User: The target is a bacterial restriction system protein with an Mrr-like N-terminal domain, and the sequence may cover just one domain. The binder is an antibody Fv.

Target: MVTKESLKQWIIECLQERNGSARPREVSKYVWDNYEADLKNSGDMLYTWQYDIRWAAQQLRDEGTLRPVNRRKDLPWELA

Starting antibody: VH: EVQLLESGGDLIQPGGSLRLSCAASGVTLSKYYMSWVRQAPGKGLEWVSIIRDDGTINYADSVKGRFTISRDNSKNTLYLQMHSLRAEDTAVYYCARLTKRLAFDVWGKGTTVTVSS VL: DIVMTQSPSFLSASVGDRVTITCRASQGIYFNLAWYQQKPGKAPKLLIQAASKLQSGVPSRFSGSGSGTEFTLTISSLQPEDFATYYCQQSLILPLTFGQGTKVEIK

Predicted starting complex, target first:
């Protein structure tokens, strides 16, 4: 079952694949390319996961796992 | 088959210097994250340093400023240059390959460094 | 730094026993945990990464579970070759840190 913990883990995985840094669109592509089947079996999250993943990224920043976003969107998400 | 073979461990006095080598076969080191991990006698495992495929380097705080990790791609060899050695640096030193998920999936046999007065 | 604490430190067991080793992280690491086996005089061997993903060639009697701060390595039926020291390792952020180890001995 896909959970918010799953989304956080998948963000971390994508960033690890990209030496600690990835743009939000790259994270979304990584998640779809690797976890499409899990998302399709997740009920309503199939329709909300792109919103949920941005919320998950904010949780990771609040927890100190990702670097704070100083300025605008389109900046890479970065592991701390 | 992927093999990592460390060498250069020795008995040395405090304050001394030593260079460890890790020769690789069956794998191109420059395509992977490589690391040194040490284990003091009768103790657990301690991460020492990482060099990533893009050349990015990090060290544990306990060795920062004293140890230097490097890689010679033409010789497919990883190095750990150690200076200002202390008794607490006494350990078996392993060369290891990391996955992108930062797990150690290939290990050498280890080389022993003893720092004793 | 993320401190990893294993329990128990020593475990005495017989062949055929079900063995459970626990690893706790000082902060949440999601699923970023690996388990290693080390026999005396040998290098560690990776058993499990990502909390539950068994490495190729590792017997199916080994399994891992957990997320967040609490993780478990289970050996469903202990074999003679499984007497070793086991380490957990968090794989989330540098510095990479290991638990202190759990030595599994013959009862």
């Amino acid at each position: 079952m896909v959970t918010k913990e799953s989304l956080k883990q998948w963000i971390i995985e994508c960033l690890q694949e990209r030496n600690g840094s990835a743009r939000p669109r790259e994270v979304s592509k990584y998640v779809w390319d690797n976890y499409e089947a899990d998302l399709k079996n997740s009920g309503d999250m199939l329709y909300t996961w792109q919103y949920d993943i941005r919320w998950a990224a904010q949780q990771l920043r609040d927890e100190g796992t990702l670097r704070p976003v100083n300025r605008r969107k389109d900046l890479p998400w970065e592991l701390a | 088959e992927v093999q990592l073979l460390e060498s250069g461990g020795d008995l040395i006095q405090p304050g001394g210097s030593l260079r460890l080598s890790c020769a690789a076969s069956g794998v191109t080191l420059s395509k992977y994250y490589m690391s040194w991990v040490r284990q003091a006698p009768g103790k657990g495992l301690e991460w020492v340093s990482i060099i990533r495929d893009d050349g990015t380097i990090n060290y544990a705080d306990s060795v920062k400023g004293r140890f230097t990790i490097s890689r010679d791609n033409s010789k497919n060899t990883l190095y750990l240059q150690m200076h200002s050695l202390r008794a607490e640096d006494t350990a078996v030193y392993y060369c290891a390959r990391l996955t992108k998920r930062l797990a150690f999936d290939v290990w050498g046999k280890g080389t022993t460094v003893t720092v004793s007065s | 730094d993320i401190v990893m604490t294993q329990s128990p430190s020593f475990l005495s067991a017989s062949v055929g026993d079900r063995v459970t080793i626990t690893c706790r992280a000082s902060q949440g690491i999601y699923f970023n945990l690996a388990w290693y086996q080390q026999k005396p005089g040998k290098a560690p061997k990776l058993l499990i990464q990502a909390a539950s993903k068994l490495q190729s060639g590792v017997p199916s009697r080994f399994s891992g579970s957990g997320s967040g701060t609490e993780f478990t390595l289970t050996i469903s039926s202990l074999q003679p070759e499984d007497f070793a020291t086991y380490y957990c390792q968090q794989s989330l952020i540098l510095p990479l840190t290991f638990g202190q180890g759990t030595k599994v001995e013959i009862k």

Where do they meet?

Expert: The site is mostly helical. It includes target Lys8, Gln9, Ile12, Glu13, Gln16, Glu17, Leu60 and Glu63, with Asn19 and Thr65 in loops. The heavy chain covers the region around Glu17 and Asn19, and the light chain the region around Gln9 and Ile12. Numbering is sequential along each chain. All structures and binding effects here are computed predictions, with no experimental measurements behind them.

User: For the first trial, would heavy-chain Arg101Ile bind less well than the starting antibody?

Expert: Yes, it is predicted to bind less well. In CDR-H3, Arg101 lies against target Glu13 and Glu17, forms a salt bridge with Glu17 and hydrogen-bonds to target Tyr30. The variant has no reliable pose, but isoleucine cannot supply charge or side-chain hydrogen bonds, which probably matters on this acidic patch. The starting antibody remains the parent sequence, the best design so far.

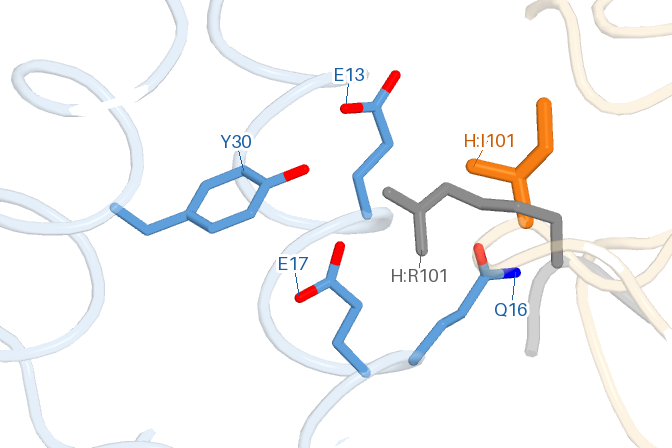
Heavy-chain Arg101Ile is shown with the old side chain in gray, the new one in orange, and target Glu13, Gln16, Glu17 and Tyr30 in blue. Here and below, any dashes link polar atoms that lie close in one sampled model; the text counts only contacts that most of the models share.

User: Does light-chain Ser91Asp give better affinity than the parent sequence has?

Expert: No, predicted affinity is poorer. Ser91, in CDR-L3, hydrogen-bonds through its backbone to target Gln16. Where the aspartate would sit is uncertain, though a negative charge may be unwelcome near such an acidic helix.

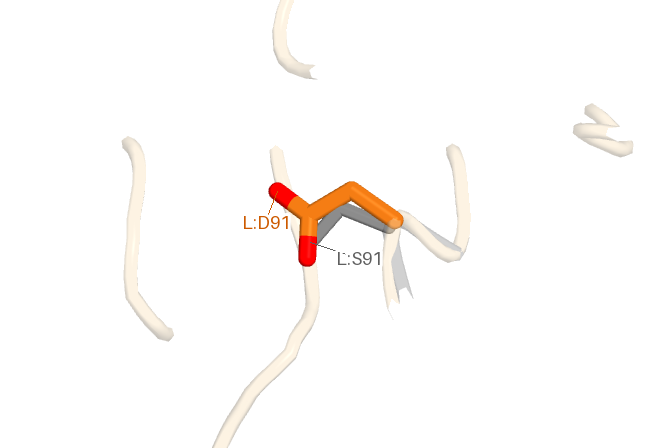
Light-chain Ser91Asp is overlaid on the parent's pose, with no target residue near enough to draw.

User: Does light-chain Tyr30Arg improve complementarity at the interface?

Expert: No, modelled binding worsens. This CDR-L1 tyrosine rests on target Lys8, Ile12 and Leu60 and hydrogen-bonds to Glu63. Arginine cannot be placed with confidence. It could in principle pair with the glutamate, but probably covers the nonpolar surface less well than a ring.

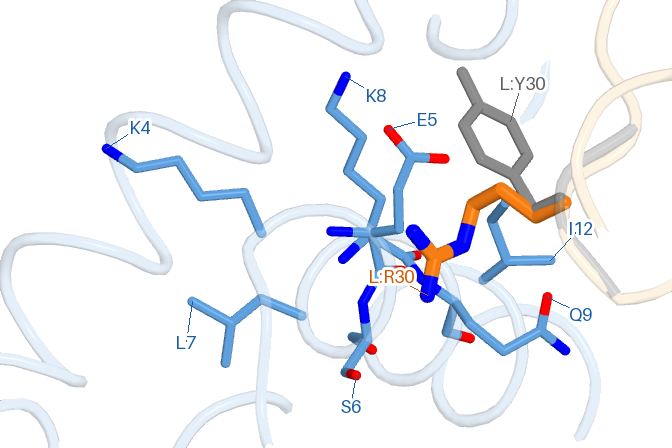
Light-chain Tyr30Arg is overlaid on the parent's pose beside target Glu5, Lys8, Gln9 and Ile12.

User: Would heavy-chain Leu102Lys help or hurt the interaction?

Expert: It is expected to hurt. Leu102, in CDR-H3, only grazes target Gln16, and the lysine's placement is unresolved, so the contacts do not explain the loss.

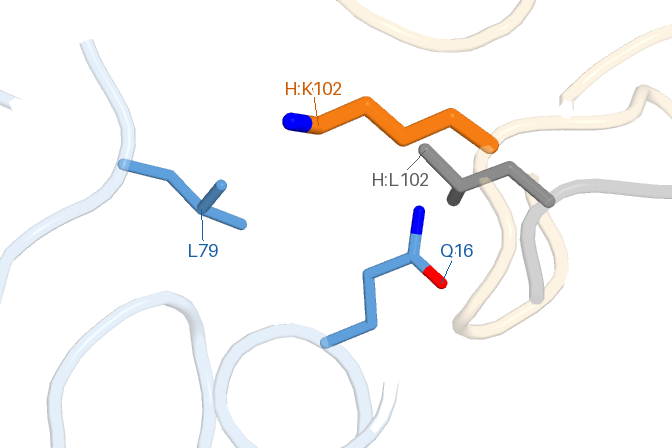
Heavy-chain Leu102Lys appears with target Gln16 and Leu79.

User: Is light-chain Tyr30Phe predicted to strengthen or weaken binding?

Expert: It is predicted to weaken it. Phenylalanine keeps the ring but lacks the hydroxyl that bonds to target Glu63. That suggests the hydroxyl matters, although the variant gives no dependable pose to confirm it.

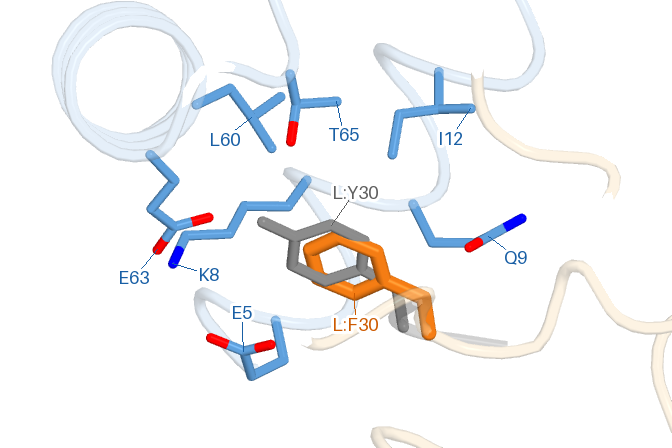
Light-chain Tyr30Phe appears with target Lys8, Ile12, Leu60, Glu63 and Thr65.

User: What happens to binding with light-chain Tyr30Lys?

Expert: Predicted binding gets weaker. The lysine's contacts are uncertain, but as with arginine, a positive charge seems a poor substitute for a ring against target Ile12 and Leu60 and a hydroxyl reaching Glu63.

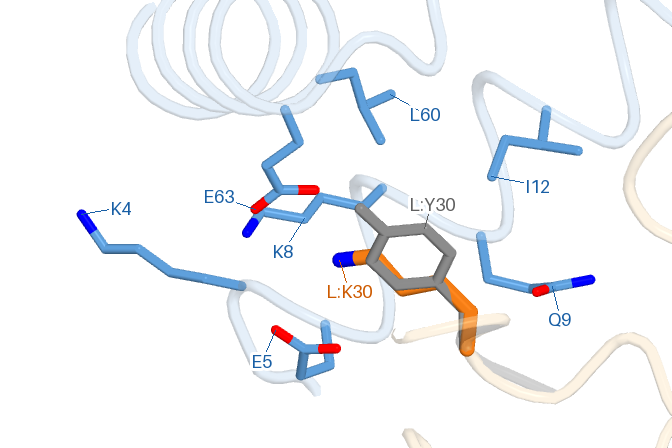
Light-chain Tyr30Lys is overlaid on the parent's pose beside target Lys8, Ile12, Leu60 and Glu63.

User: Would heavy-chain Lys100Thr/light-chain Asn32Met bind less well than the parent sequence?

Expert: Yes, less well in the prediction. Lys100, in CDR-H3, lies against target Glu17 and hydrogen-bonds to its backbone, while Asn32, in CDR-L1, hydrogen-bonds to target Gln9. Neither replacement is reliably positioned. Threonine may be too short and methionine too nonpolar, but this trial cannot separate them. The parent sequence is still the starting one.

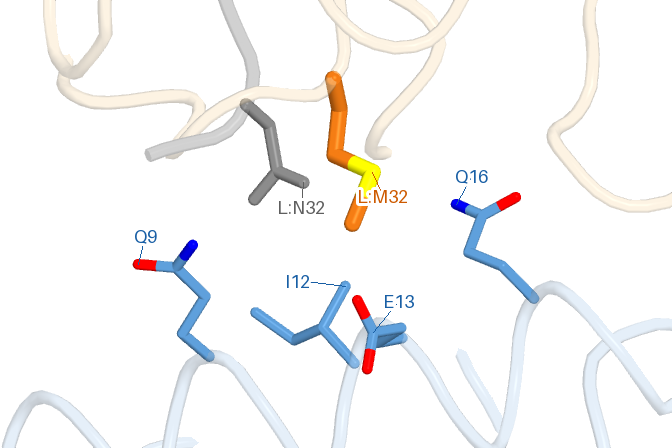
Light-chain Asn32Met appears with target Gln9, Ile12, Glu13 and Gln16.

User: Does heavy-chain Thr56Arg/light-chain Phe31Glu give better affinity?

Expert: Yes, predicted affinity is better, and both mutations enter the parent sequence. In CDR-H2, Thr56 has no stable target contact, whereas the longer arginine hydrogen-bonds to the backbone of target Asn19. Heavy-chain Asp54 meanwhile loses its bond to that residue.

In CDR-L1, Glu31 keeps phenylalanine's packing and backbone hydrogen bond with target Gln9, but brings a like charge close to target Glu13. The arginine's reach is a plausible source of the gain, though neither mutation is tested alone.

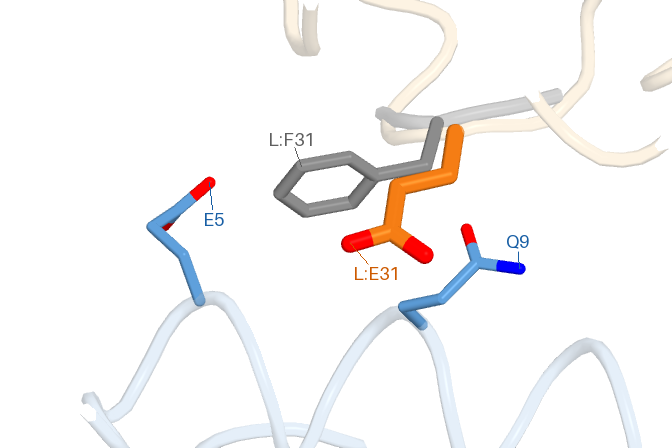
Light-chain Phe31Glu appears with target Glu5 and Gln9.

User: Does light-chain Ile93Arg improve the fit with the target?

Expert: Yes, modelled binding improves. Ile93, in CDR-L3, makes no consistent contact, while arginine hydrogen-bonds to target Thr65. A long polar side chain may be better able to engage this loop. The mutation is carried forward.

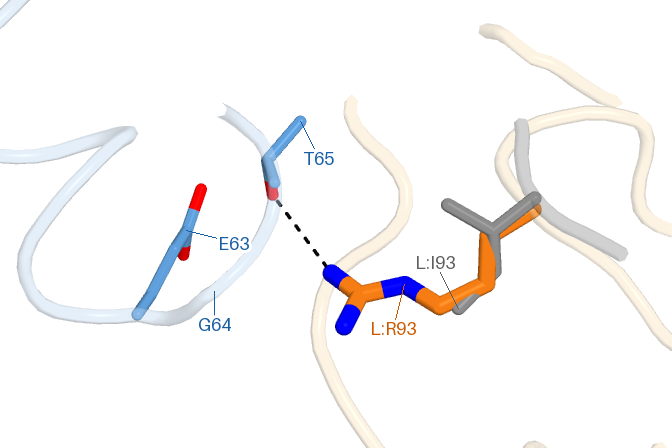
Light-chain Ile93Arg appears with target Glu63, Gly64 and Thr65.

User: Would light-chain Asn32Leu help or hurt?

Expert: It is predicted to hurt. Leucine trades the hydrogen bond to target Gln9 for packing against Ile12. Light-chain Tyr30 also stops packing against target Glu63, and light-chain Glu31 is no longer close to target Glu13. The added nonpolar contact apparently does not repay the lost polar one, so Asn32 stays.

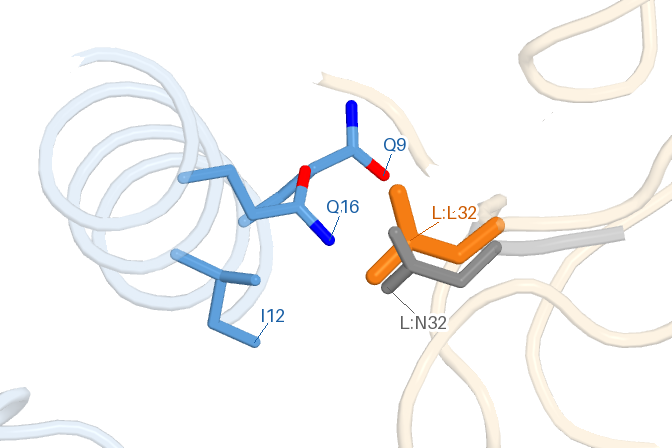
Light-chain Asn32Leu appears with target Gln9, Ile12 and Gln16.

User: Is light-chain Ser91Gly/Leu92Phe predicted to strengthen or weaken binding?

Expert: It is predicted to weaken it greatly. In the current parent sequence, Ser91 only brushes target Gln16 and Leu92 sits against target Ile12. The variant yields no trustworthy pose. Glycine may loosen CDR-L3, or phenylalanine may be too bulky, and either or both could be responsible.

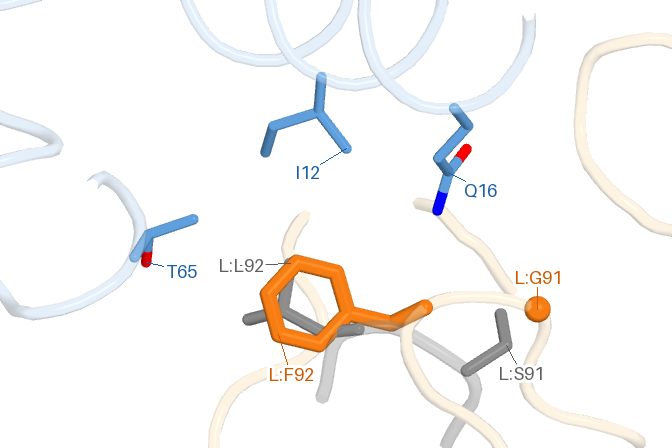
Light-chain Ser91Gly/Leu92Phe appears with target Ile12, Gln16 and Thr65.

User: What happens if we go with light-chain Ser91Thr?

Expert: Predicted binding improves greatly, and the mutation joins the parent sequence. The glancing contact with target Gln16 becomes a hydrogen bond from threonine's backbone. Light-chain Tyr30 gains packing and a hydrogen bond with target Thr65 while giving up packing against Gln9 and Glu63. Light-chain Glu31 also no longer sits near the like charge of target Glu13.

Since serine has the same backbone, the effect is probably indirect. Threonine's branched side chain may steady the loop and adjust how the light chain sits.

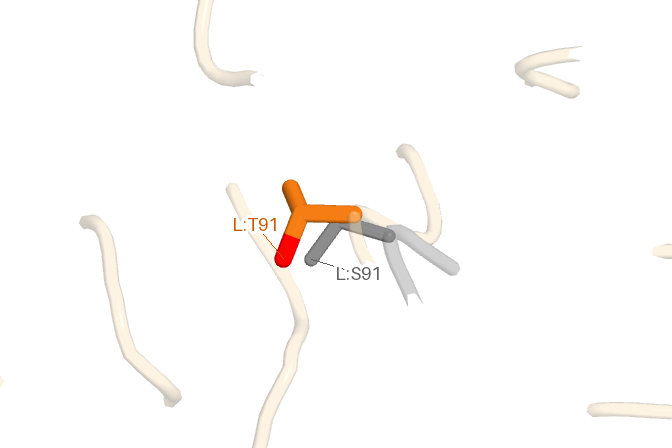
Light-chain Ser91Thr is shown with no target residue near enough to draw.

User: Would light-chain Glu31Ser/Lys53Arg bind less well than the parent sequence?

Expert: Yes, it is expected to bind less well. Serine keeps the backbone hydrogen bond and packing with target Gln9. In CDR-L2, Lys53 skims target Glu13 and Tyr35, while arginine makes no lasting contact. Light-chain Tyr30 loses its hold on target Thr65 and packs against Glu63 again. That shift may explain the loss, but it cannot be assigned to either mutation.

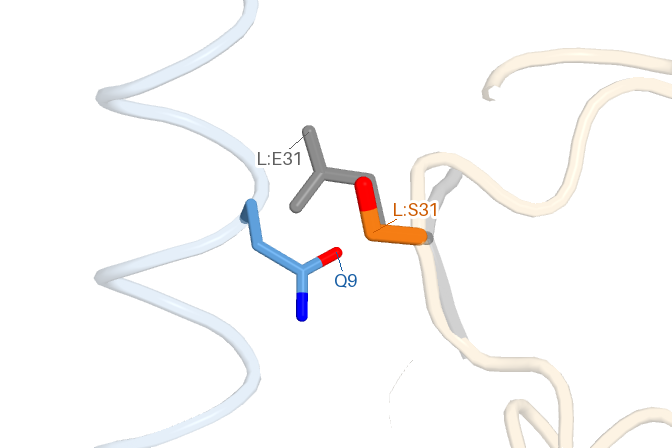
Light-chain Glu31Ser appears with target Gln9.

User: Does heavy-chain Lys100Glu give better affinity?

Expert: No, predicted affinity is far poorer. Lys100 now lies against target Glu17 and hydrogen-bonds to Asn19. The variant has no well-defined pose, but reversing the charge beside Glu17 probably causes repulsion.

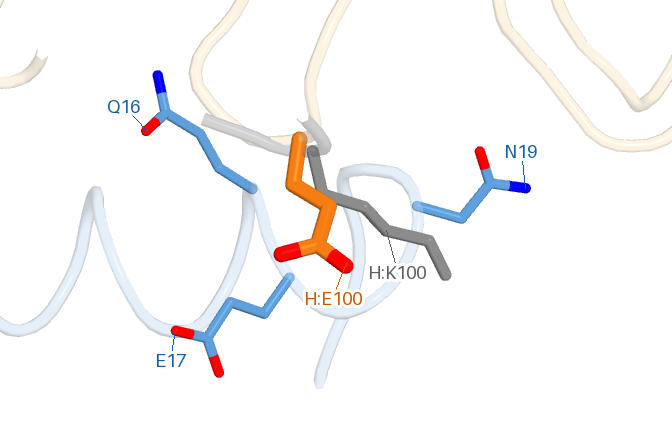
Heavy-chain Lys100Glu appears with target Gln16, Glu17 and Asn19.

User: Does heavy-chain Tyr33Lys improve complementarity?

Expert: No, computed binding worsens. Lysine preserves this CDR-H1 position's hydrogen bond to target Asn19, but heavy-chain Lys100 loses its own. The ring may help organize its neighbours, or the two lysines may repel each other.

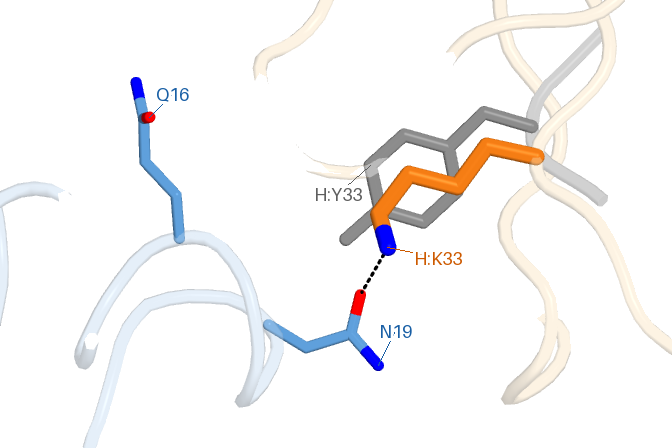
Heavy-chain Tyr33Lys appears with target Gln16 and Asn19.

User: Which design is best overall?

Expert: It is the one with heavy-chain Thr56Arg and light-chain Phe31Glu/Ser91Thr/Ile93Arg. It is predicted to bind far better than the starting antibody, and its interface is modelled with confidence.

Final antibody: VH: EVQLLESGGDLIQPGGSLRLSCAASGVTLSKYYMSWVRQAPGKGLEWVSIIRDDGRINYADSVKGRFTISRDNSKNTLYLQMHSLRAEDTAVYYCARLTKRLAFDVWGKGTTVTVSS VL: DIVMTQSPSFLSASVGDRVTITCRASQGIYENLAWYQQKPGKAPKLLIQAASKLQSGVPSRFSGSGSGTEFTLTISSLQPEDFATYYCQQTLRLPLTFGQGTKVEIK

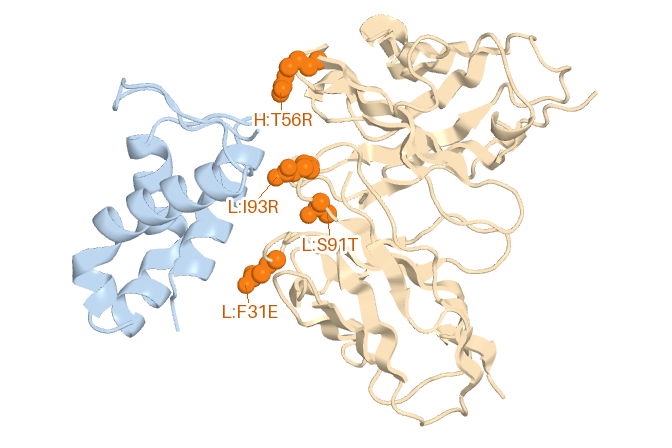
The final complex shows the target in pale blue and the antibody in pale orange, with side chains that differ from the start as orange spheres.

User: What does this target want from a binder?

Expert: On the heavy chain, the predictions favor long, positive side chains facing the acidic helix: Lys100 against target Glu17, and Arg101, whose salt bridge is with target Glu13 in the final model. They also favor hydrogen-bonding partners around target Asn19, supplied by heavy-chain Tyr33, Asp53, Arg56 and Lys100.

On the light chain, they favor Tyr30, with its ring over target Lys8, Ile12 and Leu60 and hydrogen bonds to Glu63 and Thr65. Polar Asn32 suits target Gln9, Leu92 covers target Ile12, and small, branched Thr91 presents its backbone to target Gln16. Light-chain Arg93 is favored too, although its bond to target Thr65 is absent from the final interface. Light-chain Glu31 contacts target Gln9, but its individual value is unresolved.

The predictions argue against acidic residues at heavy-chain 100 or light-chain 91, nonpolar replacements at heavy-chain 101 or light-chain 32, and stripping light-chain Tyr30 of its ring or hydroxyl. Positive charge needs the right location even on this acidic site, since lysine at heavy-chain 33 or 102, or at light-chain 30, weakens predicted binding.